Designing a minibinder against an HxlR family transcriptional regulator

The target is an HxlR family transcriptional regulator from Bacteroidota.

Target sequence: MKTIGSRSTCPVGYTLDVFGDKWTLLLLRDMIFGDKNSWLEWRASDEHIAPSVLSDRVSLLLDENYLIKKVSESNASKFLYYLTDKGLDLIPLMVELMEFGCKYNPKGGSAYWMKKIEASKKKTIQELYEKMLAARREAFPVT

Starting binder sequence: RIEFLEKEYENPEGLIIDAYLYAKKRGLSEEEIKKLTEKLEPFIKKEEDSLEKLKEVLKEVFEKI

Predicted complex (target, then binder):
């Protein structure tokens, strides 16, 4: 049976098996930097992800325990999605992607994120982590 | 007999996701996926939220293939 990581023992190879396509990374961009955590919000992105592709990527992230989901209390017809502890570990990776893009994109990048990262990458990562964890804890309170 | 259509769903989004996973498992072409998406458009846009109607559409689509 083929699984993620079956092609080689290389950790980079394993990571590419999970995130080695632009749609997965763009979904994570939308969650972490865009504060978007619903299927319809991800569908509305400028790249116009097809519903079939989005369904496949969301299912993978759920199955591999990067995401958890909950029916929205304000709209029972949709789910809200949250990063697990494993998913939150992706924040530093996505900050490195943002920094690289801001540095080399000839049409510029996000002045907001570049300023935050240049001031302190560590603080930027920590603030994103705390924000996303707090949102998840509000949705899934310990009882 | 199509097993995912017998599941209980909280809302149409979960059923739509499972429909696309089933379509991939069945090996539907890009053209067939496009036609499925056209049929699902009202539910994708949240203009229709009836699980019963969605199951009827999906049964018709997948029994035809």
């Amino acid at each position: 049976m083929k699984t993620i990581g079956s092609r080689s023992t290389c950790p980079v190879g394993y990571t590419l098996d999970v995130f080695g396509d632009k749609w997965t990374l763009l979904l994570l961009r939308d969650m972490i930097f865009g504060d978007k955590n619903s299927w319809l919000e991800w569908r509305a992105s400028d790249e116009h992800i097809a519903p079939s592709v989005l369904s496949d990527r969301v299912s993978l992230l759920l199955d591999e325990n990067y995401l958890i989901k909950k029916v929205s209390e304000s709209n029972a017809s949709k789910f809200l999605y949250y990063l697990t502890d494993k998913g939150l570990d992706l924040i530093p990776l996505m900050v490195e992607l943002m920094e690289f893009g801001c540095k080399y994109n000839p049409k510029g990048g996000s002045a907001y994120w570049m300023k935050k990262i240049e001031a302190s990458k560590k603080k930027t990562i920590q603030e994103l982590y705390e924000k996303m964890l707090a949102a998840r804890r509000e949705a899934f309170p310990v009882t | 007999r199509i097993e995912f259509l017998e599941k209980e769903y909280e809302n149409p989004e979960g059923l739509i996701i499972d429909a696309y996973l089933y379509a991939k498992k069945r090996g539907l072409s890009e053209e067939e996926i496009k036609k499925l998406t056209e049929k699902l458009e009202p539910f994708i846009k949240k203009e229709e939220d009836s699980l019963e109607k969605l199951k009827e559409v999906l049964k018709e689509v997948f029994e035809k293939i």

All structures and effects on binding described here are inferred by computation, and none has been observed in an experiment.

Design 1. In terms of predicted binding, E10V puts the binder about on par with the current lead, which is the starting sequence. The binder's Glu10 lies in a loop and rests against the target's Val71 and Phe79, and valine touches the same residues. Both partners are nonpolar, so the glutamate probably contributes through its carbon atoms more than its charge. With no clear gain, Glu10 stays.

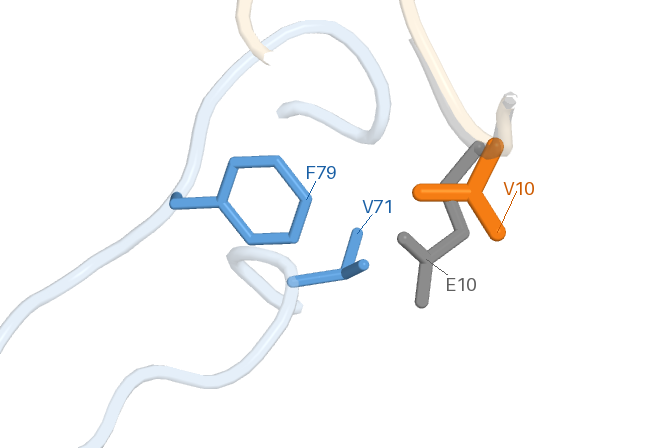
E10V beside the target's Val71 and Phe79, with the old side chain in gray, the new one in orange and target residues in blue. Only one of the repeated predictions is pictured each time, with dashes for its possible hydrogen bonds; the text follows the consensus of the predictions, so the two can differ.

Design 2. E13I is worth a look, because it is predicted to impair binding. Glu13, in the binder's first helix, packs against the target's Trp39 and Phe79 and hydrogen bonds to the Phe79 backbone and to Tyr81. The isoleucine variant cannot be placed on the target with confidence. Isoleucine may seem a natural partner for aromatic rings, but its side chain cannot form hydrogen bonds, which is a likely cause of the loss. It is not kept.

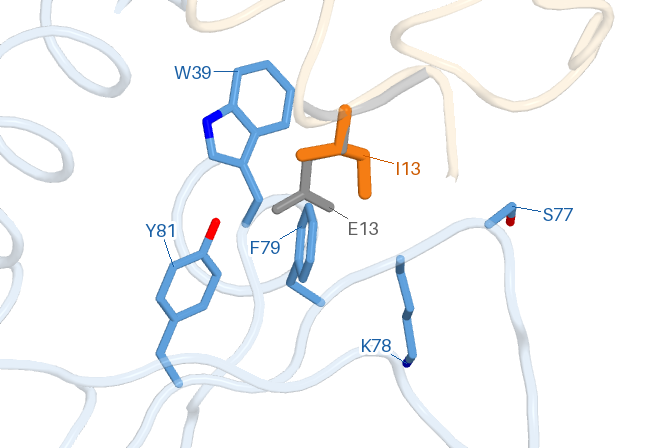
E13I laid onto the earlier design's pose, near the target's Trp39, Phe79 and Tyr81.

Design 3. Following E13K, the binder is expected to hold the target less tightly than the current lead, and the model finds no reliable arrangement for the pair. Lysine is long and polar like glutamate, but it carries the opposite charge and donates hydrogen bonds where a carboxylate accepts them. The target's Phe79 backbone and Tyr81 presumably need an acceptor facing them, so Glu13 remains.

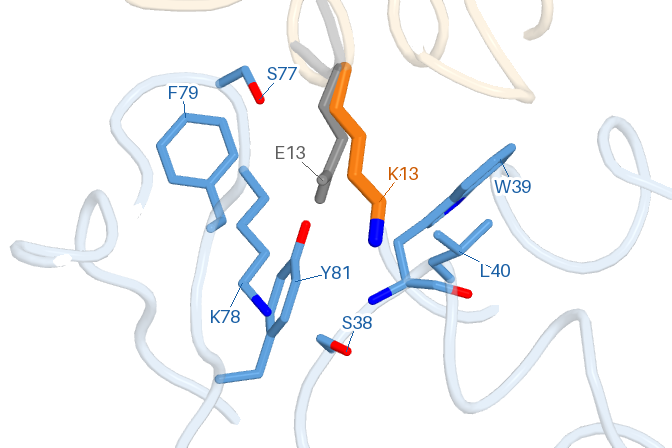
E13K laid onto the earlier design's pose, with the target's Trp39, Lys78, Phe79 and Tyr81.

Design 4. The modelled complex with the E13Q variant is weaker than that of the current lead, and its geometry is uncertain. Glutamine has nearly the shape of glutamate, but swaps one oxygen for an amide nitrogen and has no charge. That so mild a substitution is rejected suggests that the bonds to the target's Phe79 and Tyr81 depend on the full carboxylate.

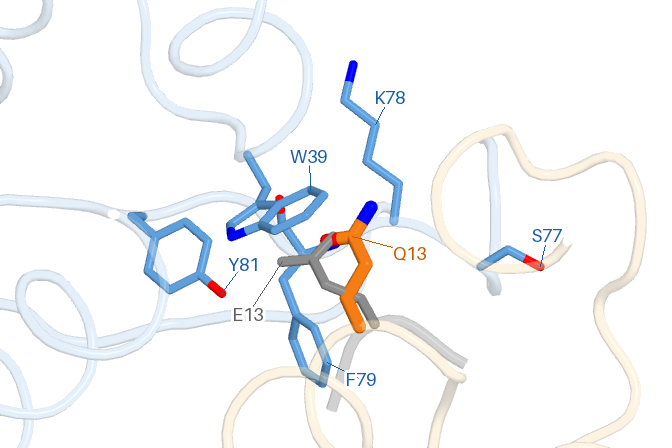
E13Q among the target's Trp39, Phe79 and Tyr81.

Design 5. As far as predicted binding goes, E6K+I44F makes the binder inferior to the current lead. The binder's Glu6 is a loop residue with no lasting target contact, while Ile44, in the second helix, sits against the target's Trp39 and Pro51. The variant has no dependable docked structure. A phenyl ring may be too bulky for that space, but the charge reversal at position 6 could also matter. The effects cannot be separated, and both substitutions are dropped.

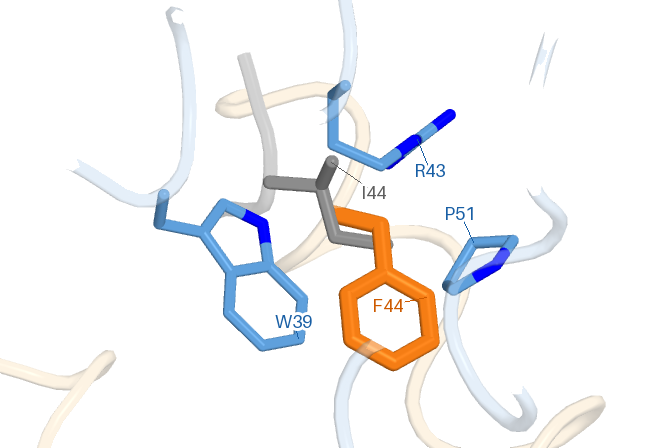
I44F near the target's Trp39, Arg43 and Pro51.

Design 6. L21D deserves attention, because it weakens computed binding. Leu21, in the binder's first helix, leans on the target's Ser59, and with aspartate there the binder's position becomes unclear. A short, charged side chain offers less surface for packing and is costly to remove from water. It may also be repelled by the target's nearby Asp56. Leu21 is retained.

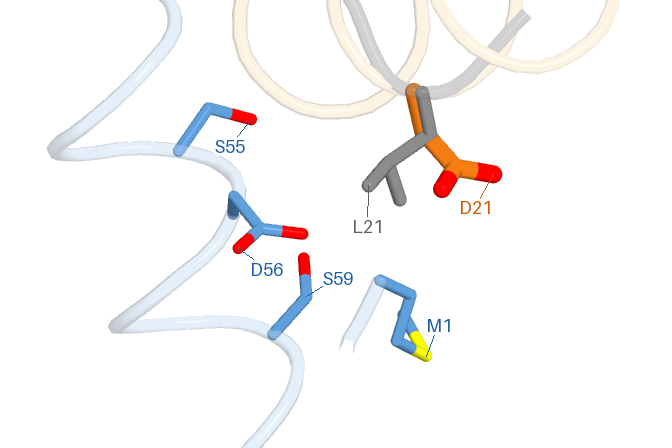
L21D with the target's Met1, Ser55, Asp56 and Ser59.

Design 7. With E13L+Y20F, the binder is predicted to bind less tightly than the current lead. Leucine removes the hydrogen bonding group at binder position 13. Phenylalanine removes the hydroxyl of the binder's Tyr20, which lies in the first helix against the target's Pro51, Ser52 and Ser55. No trustworthy complex emerges. Losing Glu13 could be enough to explain this, so the pair says little about Tyr20 itself, and neither substitution is adopted.

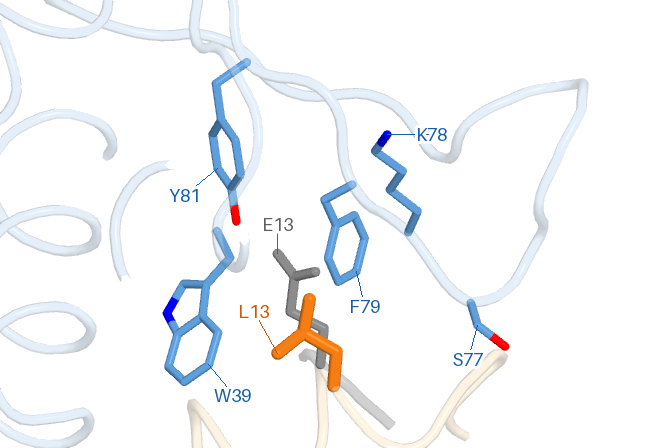
E13L beside the target's Trp39, Phe79 and Tyr81.

Design 8. The complex of the target with the N11Y+E13F variant is computed to be weaker than that of the current lead. The binder's loop residue Asn11 hydrogen bonds to the backbone of the target's Ala76 and touches Ser77 and Phe79. The variant puts large rings in place of both Asn11 and Glu13, and it does not settle into a credible binding mode. Crowding and lost hydrogen bonds are both plausible causes, though neither substitution can be singled out. The lead is unchanged.

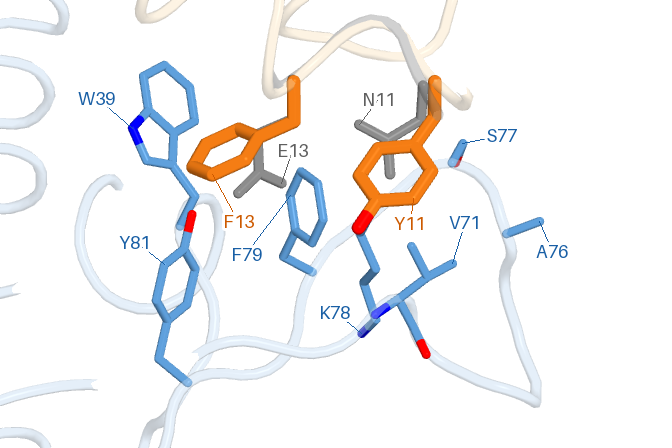
N11Y+E13F laid onto the earlier design's pose, with the target's Trp39, Ala76, Ser77, Phe79 and Tyr81.

Design 9. For binding the target, E13M+K24I is predicted to leave the binder worse than the current lead. Methionine has the reach of the binder's Glu13 but lacks its carboxylate. Isoleucine gives up the salt bridge between the binder's Lys24, in the first helix, and the target's Asp56. The variant's placement is unreliable, and it is set aside. Since every earlier design without Glu13 also falls behind, this outcome is no verdict on K24I.

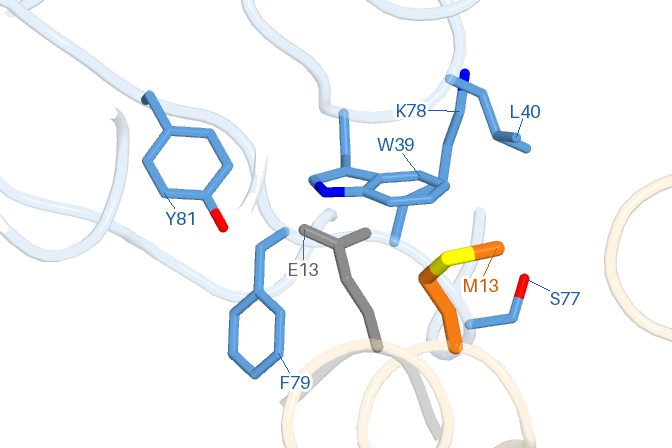
E13M near the target's Trp39, Leu40, Phe79 and Tyr81.

Design 10. E10I is instructive, because it lowers predicted binding. The binder's contact with the target's Val71 and Phe79 survives with valine at this position, yet isoleucine, only one carbon larger, leaves the complex poorly defined. The contacts do not explain the difference. A more hydrophobic side chain evidently does not guarantee a gain here, and Glu10 stays.

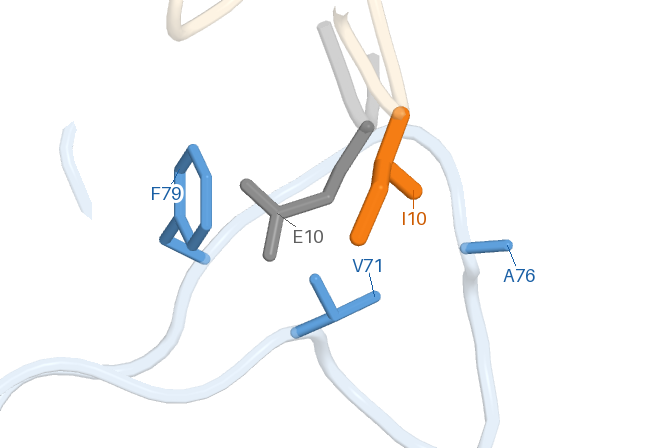
E10I laid onto the earlier design's pose, beside the target's Val71, Ala76 and Phe79.

Design 11. After N11H, the binder is expected to grip the target less firmly than the current lead, and no convincing docked arrangement is found. Histidine can form hydrogen bonds, but its ring is larger than the amide of Asn11 and presents its polar atoms differently. It may be unable to reach the target's Ala76 backbone while fitting against Ser77 and Phe79. Asparagine is kept.

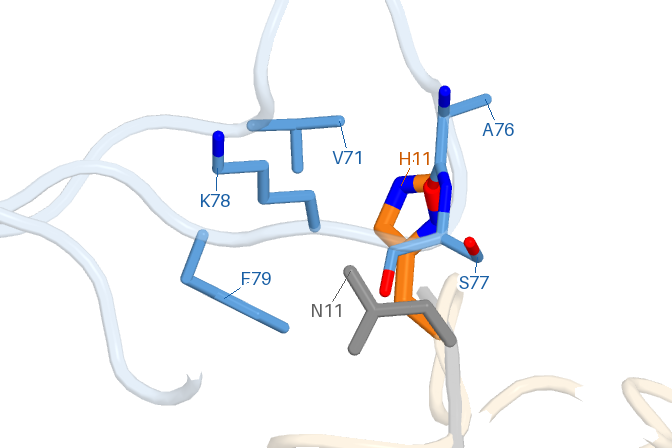
N11H with the target's Ala76, Ser77, Lys78 and Phe79.

Design 12. The I17L+K24E variant forms a weaker predicted complex than the current lead. The binder's Ile17, in the first helix, contacts the target's Ser55, and leucine changes its branching at equal size. Glutamate at position 24 replaces the salt bridge to the target's Asp56 with a pairing of like charges. The model cannot position the variant reliably. Repulsion is a reasonable guess, but the altered shape at position 17 may contribute, and both substitutions are discarded.

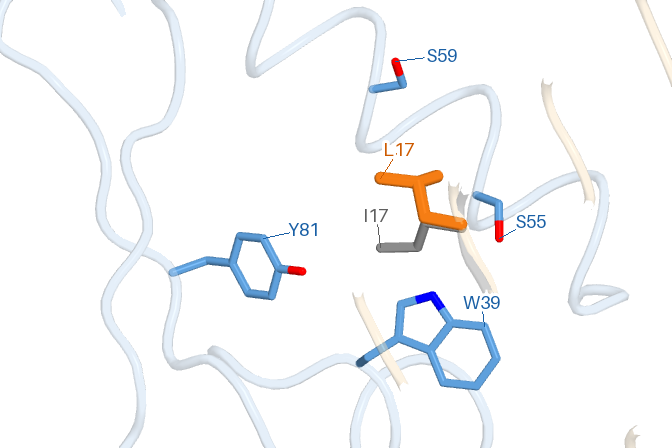
I17L laid onto the earlier design's pose, near the target's Trp39, Ser55, Ser59 and Tyr81.

Design 13. In terms of predicted binding, K24I+I44V makes the binder far superior to the current lead. At binder position 24, the salt bridge to the target's Asp56 gives way to packing on Ser52. At position 44, the smaller valine meets the target's Leu40, where isoleucine met Trp39 and Pro51. Contacts also appear elsewhere: the binder's Asn11 hydrogen bonds to the target's Lys78 backbone, Pro12 touches Ser77, and Glu13 packs against Lys78. These changes suggest that the whole binder seats itself more snugly, although neither substitution can claim the credit alone. Both are carried forward in the new lead.

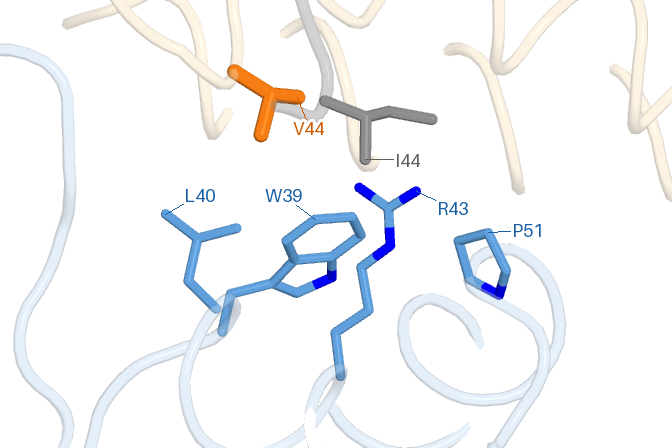
I44V among the target's Trp39, Leu40, Arg43 and Pro51.

Design 14. L21Q merits a look, because it severely impairs modelled binding. In the current lead, the binder's Leu21 packs against the target's Met1, Asp56 and Ser59, whereas the glutamine variant has no well-defined place on the target. Glutamine is uncharged, so repulsion cannot be the common reason that both it and aspartate fare poorly. More likely, this position needs the nonpolar bulk of leucine, which is retained.

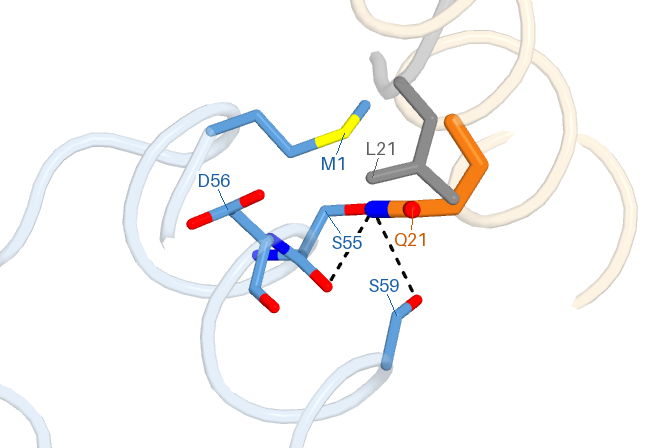
L21Q beside the target's Met1, Ser55, Asp56 and Ser59.

Design 15. Following P12Q, the binder is predicted to bind more tightly than the current lead. Pro12, at the start of the binder's first helix, rests on the target's Ser77, while glutamine only grazes it. The new contacts come from other binder residues: Glu13 forms a backbone-to-backbone hydrogen bond with Ser77, and Asp49 also hydrogen bonds to that serine. Removing the rigid proline ring may let the binder fit more closely around this target loop. P12Q joins the lead.

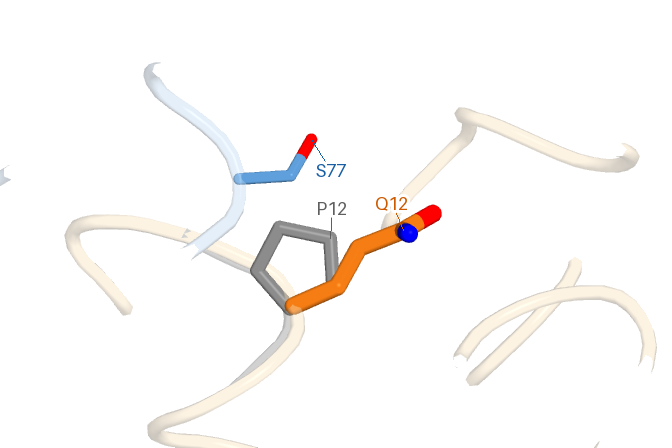
P12Q next to the target's Ser77.

Design 16. The computed complex with the K46G variant is tighter than that of the current lead. In that lead, the binder's loop residue Lys46 touches and hydrogen bonds to the target's Asn75. Glycine makes no persistent target contact, so the contacts do not account for the gain. It may allow a more comfortable loop conformation, or avoid the cost of immobilizing a long, charged side chain. K46G is carried forward.

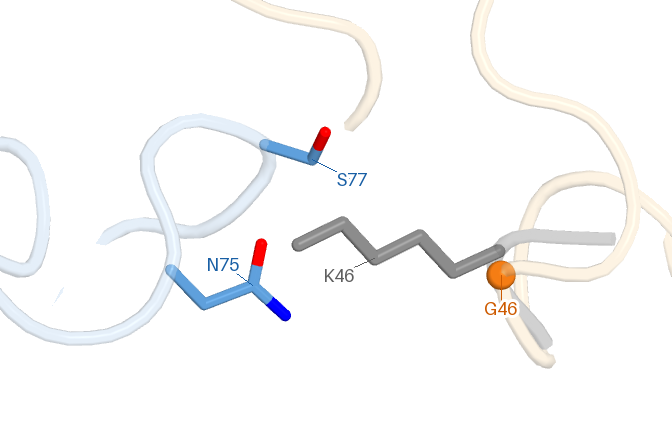
K46G with the target's Asn75 and Ser77.

Design 17. Judged by predicted binding, Y20P+I33F makes the binder far inferior to the current lead. The binder's Tyr20 now spans the target's Trp39, Pro51, Ser52 and Ser55, and Ile33, in the second helix, also meets Ser52. The variant yields no reliable complex. Proline removes the aromatic ring and tends to disrupt a helix, while phenylalanine may crowd Ser52. Either could contribute, and neither is kept.

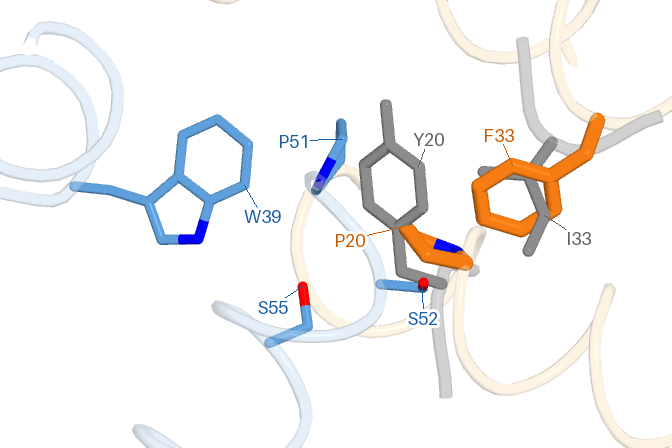
Y20P+I33F near the target's Trp39, Pro51, Ser52 and Ser55.

Design 18. Y20F is worth examining alone, because it reduces predicted binding. The phenylalanine ring still lies against the target's Trp39, Pro51 and Ser52, but the contact with Ser55 is lost. The tyrosine hydroxyl therefore seems to complete the fit, even though no hydrogen bond is identified for it. Tyr20 stays.

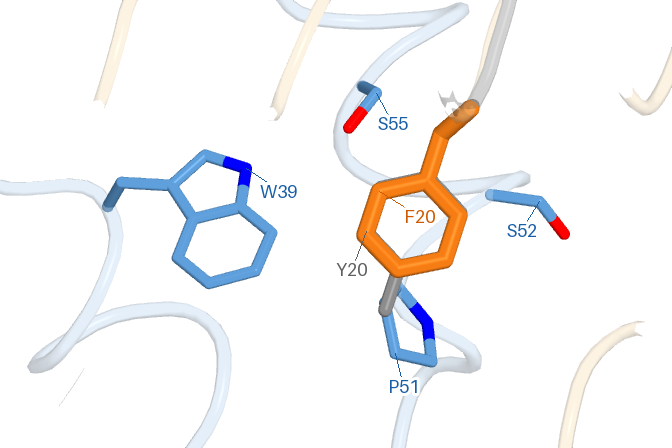
Y20F against the target's Trp39, Pro51, Ser52 and Ser55.

Design 19. With Y20S, the binder is expected to bind far less tightly than the current lead, and its position on the target becomes uncertain. Serine has a hydroxyl but is too short to cover the target surface from Trp39 to Ser55. Comparison with the milder loss for phenylalanine suggests that the ring supplies most of the packing and the hydroxyl adds to it. Y20S is not adopted.

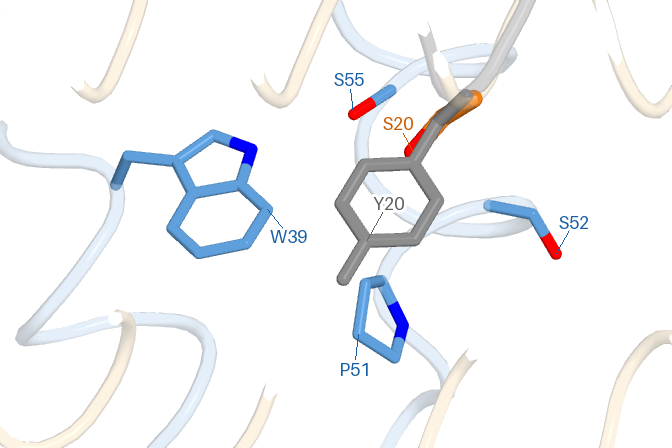
Y20S with the target's Trp39, Pro51, Ser52 and Ser55.

The best binder overall is design 16, which carries P12Q+K24I+I44V+K46G. It is predicted to bind far better than the starting sequence, and its interface is modelled with confidence.

Final binder sequence: RIEFLEKEYENQEGLIIDAYLYAIKRGLSEEEIKKLTEKLEPFVKGEEDSLEKLKEVLKEVFEKI

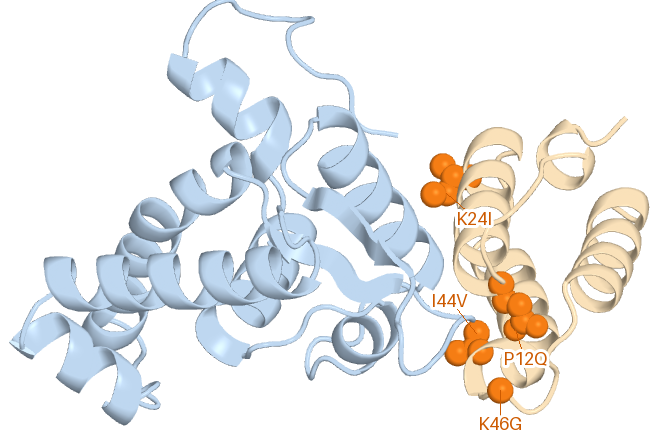
The whole final complex, with the target in pale blue, the binder in pale orange and the side chains that differ from the start as orange spheres.

The predictions favor a binder that meets the target's Ala76 to Tyr81 segment with well-placed polar groups. Binder position 13 prefers glutamate over every alternative tried, including glutamine, and position 11 favors the compact amide of asparagine over a ring. Glutamate or valine serves at position 10, while isoleucine does worse.

Against the target's Trp39 and its helix from Pro51 to Ser59, the predictions favor close packing by the binder's Tyr20 and Leu21, accompanied by Ile17, Ile24 and Ile33. Val44 lies against the target's Trp39 and Leu40, and the binder's Glu41 forms a salt bridge with the target's Arg43. The evidence for Ile24 and Val44 applies to them as a pair, and Ile17 and Ile33 are never varied alone. Glutamine at binder position 12 and glycine at 46 are favored despite making little or no contact themselves.

The predictions argue against removing the carboxylate at binder position 13, putting a polar residue at 21, or trimming the tyrosine at 20. With less certainty, since these come in pairs, they also discourage an acid at 24 and a bulky ring at 33 or 44.